# Side-chain replacements in a minibinder against a HigA family antidote protein

The surface this binder covers is mostly helical, a stretch of leucine, valine, alanine and aromatic side chains interspersed with charged and polar groups. It belongs to a bacterial addiction module antidote protein of the HigA family, and the sequence shown may be a single domain of it.

Target sequence: MKIPTHRPPTHPGEMLLEEFMIDQSLTPQKIAESIGVTEQQIVDLIAGKQHITPSLALRLSRFFGISVDFWMNLQVRWDLLYYAQQAEAEFLNTINPFVA

Starting minibinder, 68 residues: HSRAEEENRERRQILARPFAPYLEKLAANGVSEGMLEEAKSLMAEVAEEFGFSPEEFMEDLEAELAAR

The predicted pose of the binder on its target:
Amino acid sequence: MKIPTHRPPTHPGEMLLEEFMIDQSLTPQKIAESIGVTEQQIVDLIAGKQHITPSLALRLSRFFGISVDFWMNLQVRWDLLYYAQQAEAEFLNTINPFVA
Amino acid sequence: HSRAEEENRERRQILARPFAPYLEKLAANGVSEGMLEEAKSLMAEVAEEFGFSPEEFMEDLEAELAAR
Repeated sequence: MKIPTHRPPTHPGEMLLEEFMIDQSLTPQKIAESIGVTEQQIVDLIAGKQHITPSLALRLSRFFGISVDFWMNLQVRWDLLYYAQQAEAEFLNTINPFVA
Repeated sequence: HSRAEEENRERRQILARPFAPYLEKLAANGVSEGMLEEAKSLMAEVAEEFGFSPEEFMEDLEAELAAR
């Protein structure tokens, strides 16, 4: 069995902030106005509280000129890593602690 | 089977359990067949990151999907 060196996964909101917003001085307000969502939705996405839905992926794709698949793959990978971490936690709960 | 192999199989099965309905949810939301295949590839990559054979994991995943 391999024991991976594991980093926290990059949430799609972190990708949006770090790779697309900071260098271009874009604010959540500007993005929200441009793609027709609330500013709070963009703030929540950046904070990791909002999923990228297919609708949101299409809007971001059009605004940034990047494929919708890019945004959807980020969300899918995040969801899968979350499920994998939960499954590991569930397995750990099956281990009986040693009682000295 | 060895104890380590049994524990690894159990861990793999626990992991595969939520992936099958997640894949079905993606399909129900109208993502393309190409996106569904890419999602399966990502699932195998995630399984490998957690120490599982991607081939054995995909067998478990396909069995979960067939049972649904």

The structures are computed rather than measured, as is every judgment that a replacement strengthens, weakens or preserves binding.

In the starting model, two binder helices meet the target. The first runs along the target from Phe91 toward Val76, and the second reaches from around target Asp69 to Ala84. Each candidate is compared with the template, the best design so far.

## Candidate 1: R11L

Variant R11L is predicted to be affinity-lowering. Binder Arg11, in the first helix, forms a salt bridge with target Glu88 and lies against target Phe91. Leucine could suit the aromatic ring, but it has no charge to offer the glutamate. The variant has no reliable modelled pose, so blaming the missing salt bridge is an inference. The starting design remains the template.

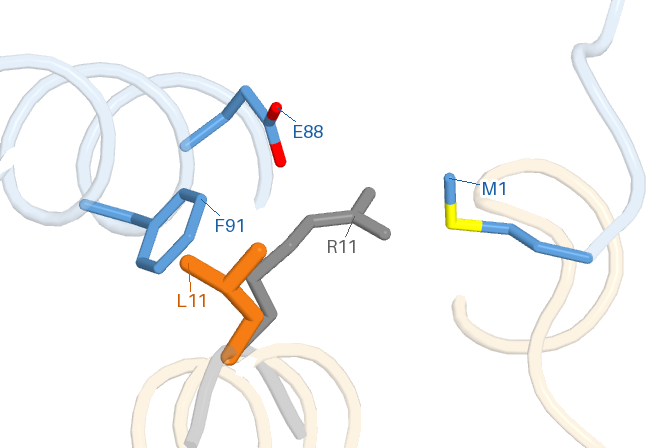
R11L laid onto the earlier design's pose near target Glu88 and Phe91, with the old side chain gray, the new one orange and target residues blue. Each close-up shows one of several predicted models, with close polar atoms joined by dashes; the text counts only contacts that most of the models share.

## Candidate 2: A39I

With A39I, the design is expected to rank below the template as a binder. Binder Ala39, in the second helix, only grazes target Val76 and Leu80. A larger hydrophobic group can fill a gap in such a place, but branched isoleucine may need more room than exists. No dependable pose is available to confirm crowding, and alanine stays.

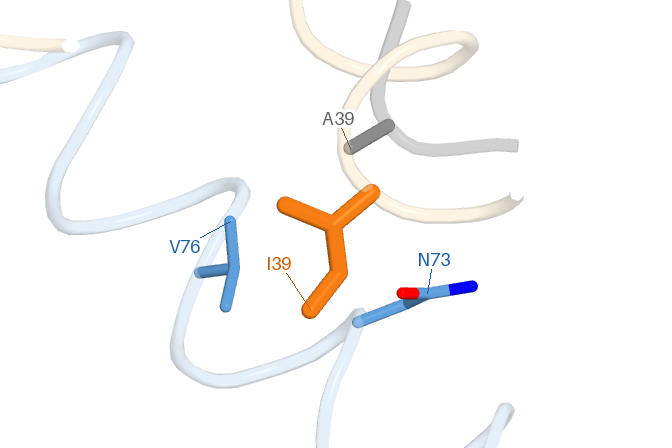
A39I shown with target Asn73 and Val76.

## Candidate 3: Y22F

The Y22F change is predicted to hurt binding. Binder Tyr22, in the first helix, rests against target Asp79, Leu80 and Tyr83 and hydrogen-bonds to Asp79. Phenylalanine keeps the ring and removes only the hydroxyl, which suggests that this hydrogen bond matters, although the variant cannot be placed with confidence. The template is unchanged.

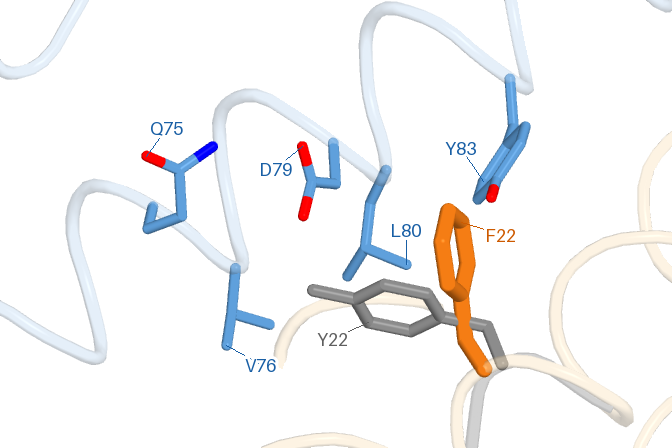
Y22F overlaid on the earlier design's pose, with target Asp79, Leu80 and Tyr83.

## Candidate 4: Y22W

Y22W gives a worse binder, by prediction. Tryptophan is aromatic and can donate a hydrogen bond, but it is bulkier than tyrosine and its donor sits elsewhere. It plausibly cannot reach target Asp79 while fitting beside Leu80 and Tyr83, though its own contacts are uncertain. The binder keeps Tyr22.

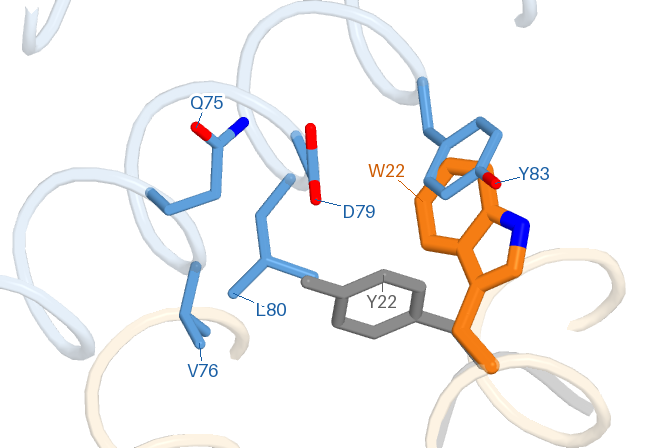
Y22W overlaid on the earlier design's pose, with target Asp79, Leu80 and Tyr83.

## Candidate 5: V31A

As far as binding the target goes, V31A is computed to be beneficial. Binder Val31 sits in the loop between the two contacting helices and has no lasting contact with the target. Alanine there just brushes target Pro54, too little to explain the gain. A smaller side chain may let the loop settle more comfortably. V31A is carried forward into the template.

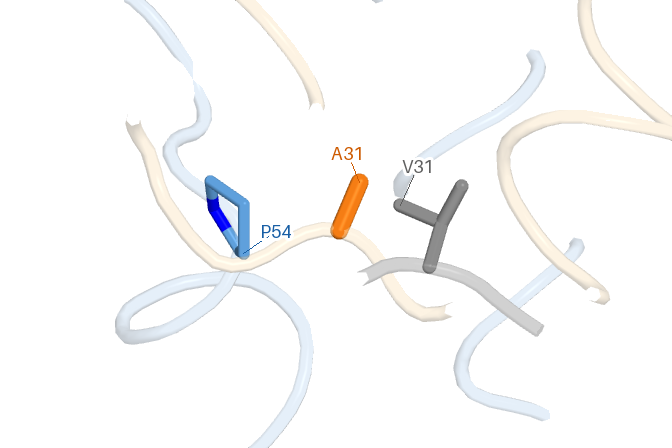
V31A shown with target Pro54.

## Candidate 6: R11Y

Variant R11Y is modelled as affinity-lowering. Tyrosine could in principle stack on target Phe91 and hydrogen-bond to Glu88, echoing both roles of binder Arg11. It is uncharged and less flexible, however, and no trustworthy pose emerges. A neutral donor seems a poor substitute for the salt bridge, and arginine stays.

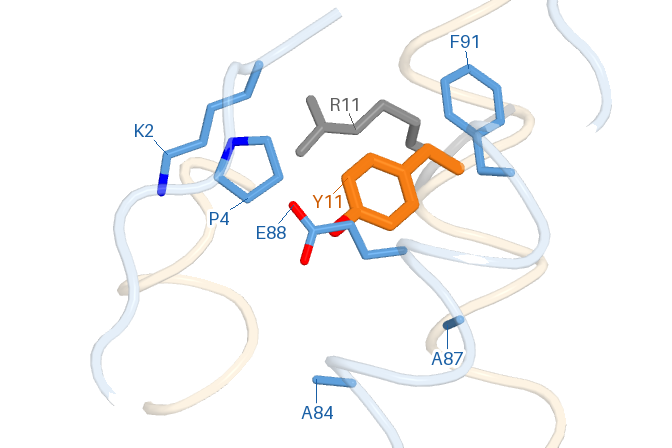
R11Y shown with target Ala87, Glu88 and Phe91, among others.

## Candidate 7: G30F

With G30F, the design is predicted to rank far below the template. Binder Gly30 is a loop residue in faint contact with target Pro54. Glycine can adopt backbone angles that other residues find costly, so phenylalanine may distort the turn, or its ring may simply not fit. Without a reliable pose, these explanations cannot be separated. Glycine is retained.

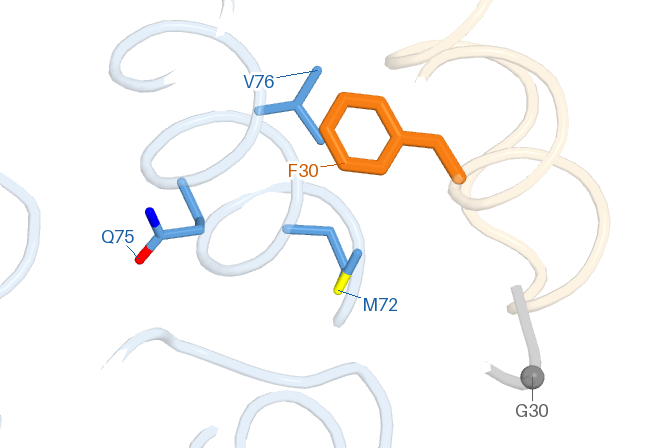
G30F overlaid on the earlier design's pose, with target Met72, Gln75 and Val76.

## Candidate 8: R11E

The R11E change is expected to hurt binding severely. It puts a negative charge where binder Arg11 pairs with target Glu88. The variant's placement is uncertain, but turning attraction into repulsion is a reasonable reading of the large loss. The template keeps arginine.

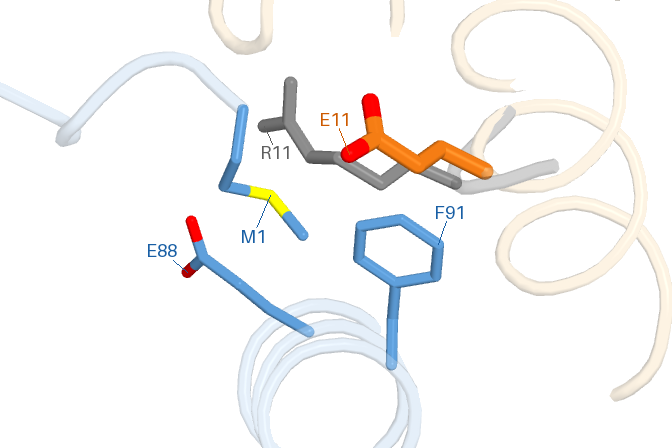
R11E shown with target Met1, Glu88 and Phe91.

## Candidate 9: F50I

F50I brings essentially no change in predicted binding. Binder Phe50, in the second helix, sits against target Ala84, which the smaller isoleucine scarcely reaches. Since the thinner contact has no clear cost, the aromatic ring appears dispensable here, at least when another hydrophobic group replaces it. With no gain, the template retains Phe50.

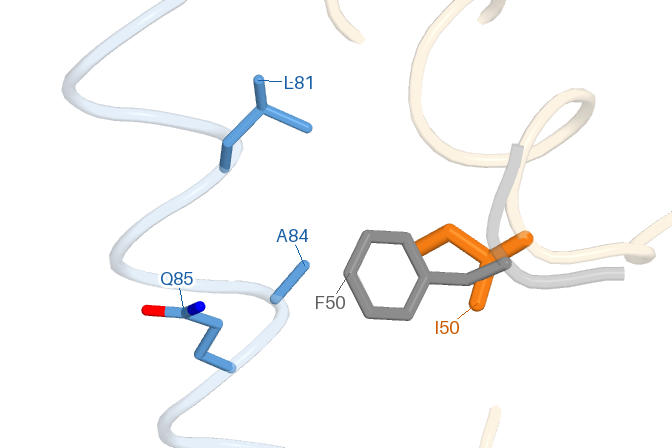
F50I shown with target Leu81, Ala84 and Gln85.

## Candidate 10: Y22L

For binding the target, Y22L is predicted to be strongly detrimental. In this template, binder Tyr22 contacts target Val76, Asp79, Leu80 and Tyr83 and keeps its hydrogen bond to Asp79. Leucine has neither the hydroxyl nor the broad ring, and the variant finds no convincing pose. Hydrophobicity alone seems insufficient, and the replacement is dropped.

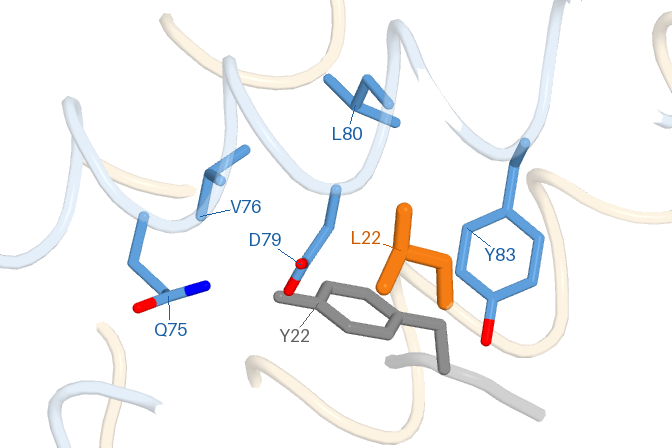
Y22L shown with target Val76, Asp79, Leu80 and Tyr83.

## Candidate 11: E38N

Variant E38N is computed to be affinity-enhancing. Binder Glu38, in the second helix, leans on target Asn73 and hydrogen-bonds to it. Asparagine preserves a hydrogen bond with a shorter, neutral side chain, while binder Met35 gains contacts with target Pro54 and Leu58.

The benefit may come from this better seating of the neighboring methionine, or from removing a negative charge near target Asp69. A replacement can alter contacts beyond its own position, so the neighbors always deserve a look. The template becomes V31A+E38N.

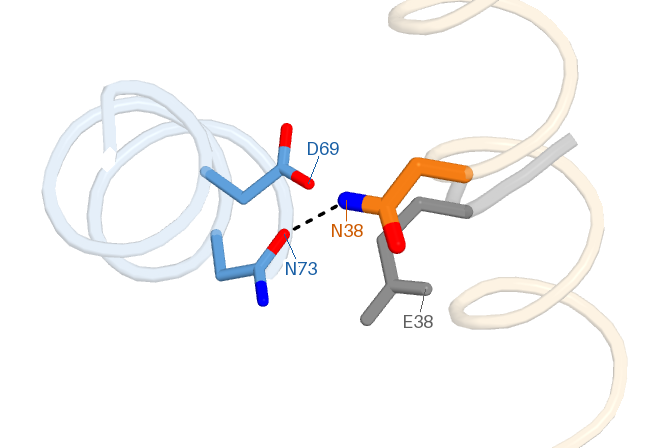
E38N shown with target Asp69 and Asn73.

## Candidate 12: Y22L on V31A+E38N

With Y22L, the design is expected to rank far below the updated template. This time the new contacts can be read. Binder Leu22 keeps only target Leu80, losing Val76, Tyr83 and Asp79, hydrogen bond included. Elsewhere, binder Leu42 picks up target Arg77 and Leu80, while binder Val46 loses target Leu81. The added contacts apparently cannot make up for tyrosine's, and Tyr22 stays.

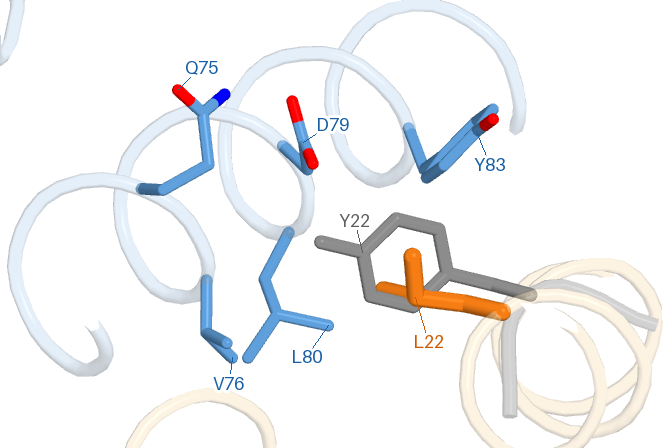
Y22L shown among target Gln75, Val76, Asp79, Leu80 and Tyr83.

## Candidate 13: N29E

The N29E change is predicted to help binding. Binder Asn29, at the end of the first helix, makes only marginal contact with target Pro54. The longer glutamate lies against that proline and hydrogen-bonds to His51 in a target loop. Its extra reach probably accounts for the gain.

This is the reverse of the exchange at binder position 38, a reminder that a side chain's value depends on its surroundings. The template becomes N29E+V31A+E38N.

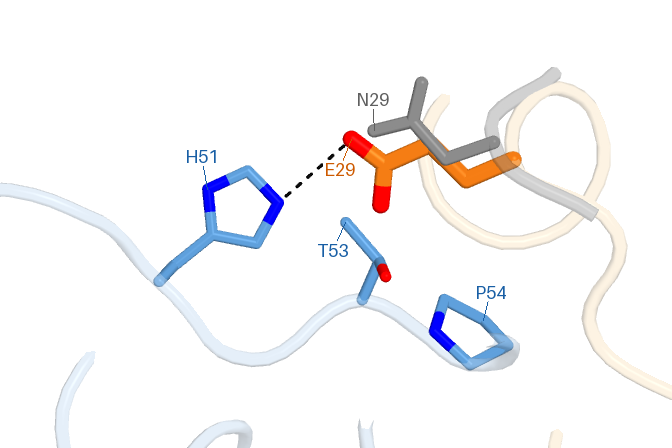
N29E shown with target His51, Thr53 and Pro54.

## Candidate 14: M35Y

M35Y gives a much worse binder in the model. Binder Met35, in the second helix, nestles among target Pro54, Leu58 and Val68. Tyrosine loses all three and meets target Met72 instead. A flexible methionine can bend to follow a hydrophobic patch, whereas a rigid ring with a polar tip presumably fits this one poorly. Methionine is retained.

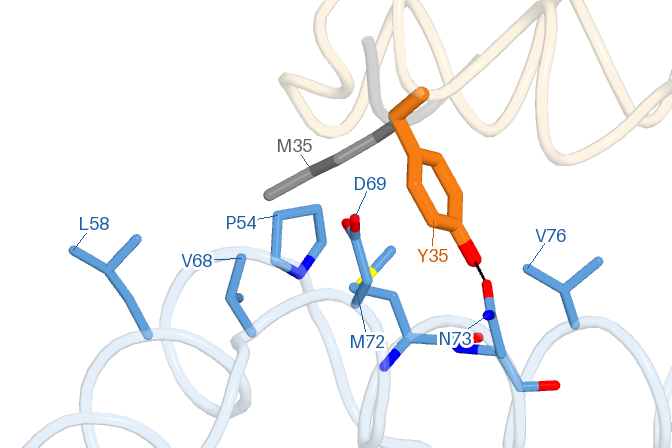
M35Y shown with target Pro54, Leu58, Val68 and Met72, among others.

## Candidate 15: E7L

As far as binding the target goes, E7L is expected to be beneficial. Binder position 7, early in the first helix, contacts target Phe91 both before and after the replacement. Leucine offers that ring a fully nonpolar partner, which probably suits it better than glutamate does. Binder Arg11 also gains close packing with its salt-bridge partner, target Glu88. E7L joins the template.

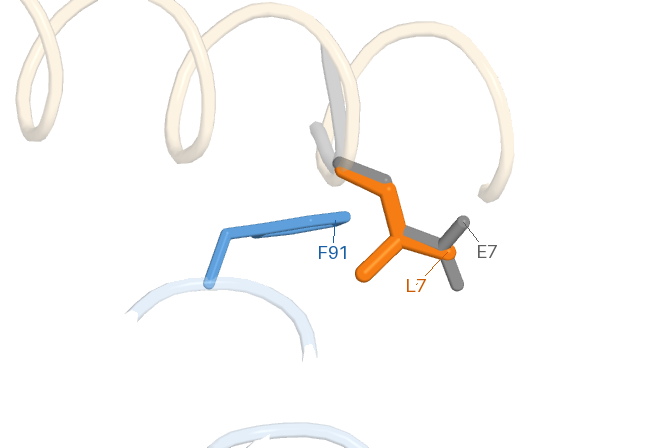
E7L shown with target Phe91.

## Candidate 16: R17K

Variant R17K is predicted to be affinity-preserving. Binder Arg17, in the first helix, only skims target Glu90, and lysine makes no persistent target contact. Binder Phe50 gains a contact with target His6, without a clear net benefit. A peripheral position plausibly tolerates this exchange of one positive side chain for another. The template keeps Arg17.

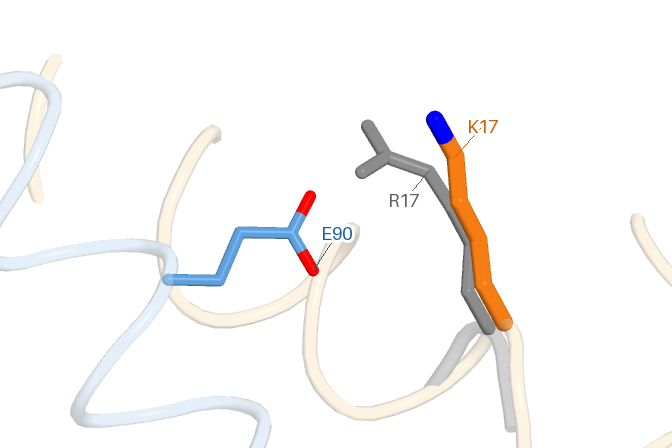
R17K shown with target Glu90.

## Candidate 17: R11L on E7L+N29E+V31A+E38N

With R11L, the design is computed to rank far below the template. Binder Leu11 still touches target Phe91 but loses both the salt bridge and the packing with Glu88. Together with the tyrosine and glutamate variants, this suggests that the charge pair is central to what Arg11 contributes. The replacement is not kept.

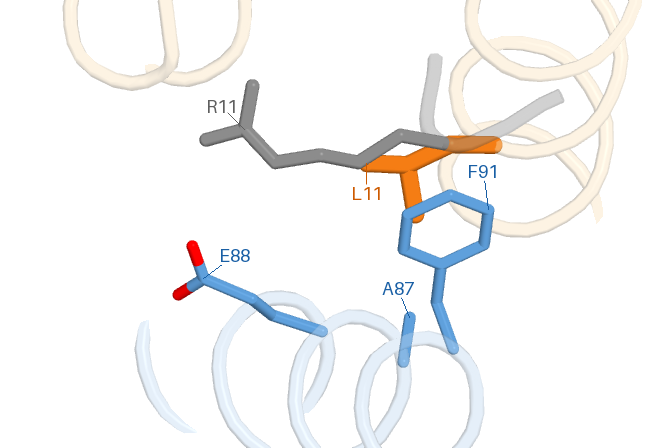
R11L shown with target Ala87, Glu88 and Phe91.

## The resulting design

The best design of the series is E7L+N29E+V31A+E38N. It is predicted to bind far better than the starting design, and its interface is modelled with confidence.

Final sequence: HSRAEELNRERRQILARPFAPYLEKLAAEGASEGMLENAKSLMAEVAEEFGFSPEEFMEDLEAELAAR

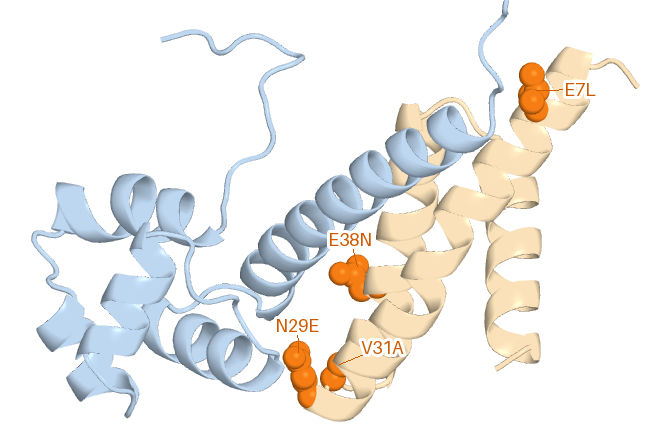
The whole final complex, with the target pale blue, the binder pale orange and the side chains that differ from the start as orange spheres.

## What this target wants from a binder

The predictions favor two anchors on the binder's first helix, each combining packing with a polar interaction. Arg11 pairs with target Glu88 beside Phe91, and Tyr22 hydrogen-bonds to target Asp79 while covering Val76, Leu80 and Tyr83. On the second helix, they favor a flexible, nonpolar Met35 against target Pro54, Leu58 and Val68.

Binder Ile14, Leu15, Pro18, Phe19, Leu42, Met43 and Val46 supply further hydrophobic contact, and binder Glu49 forms a salt bridge with target Arg77, though no candidate tests these positions. Around this core, the models prefer leucine at binder position 7 against target Phe91, glutamate at 29 reaching target His51, and asparagine at 38 facing target Asn73. Small residues suit the binder's loop, with glycine at 30 and alanine at 31, while lysine at 17 and isoleucine at 50 are tolerated.

The predictions argue against removing or reversing the positive charge at binder position 11, exchanging Tyr22 even for another aromatic residue, putting tyrosine at 35, or adding bulk at 30 or 39.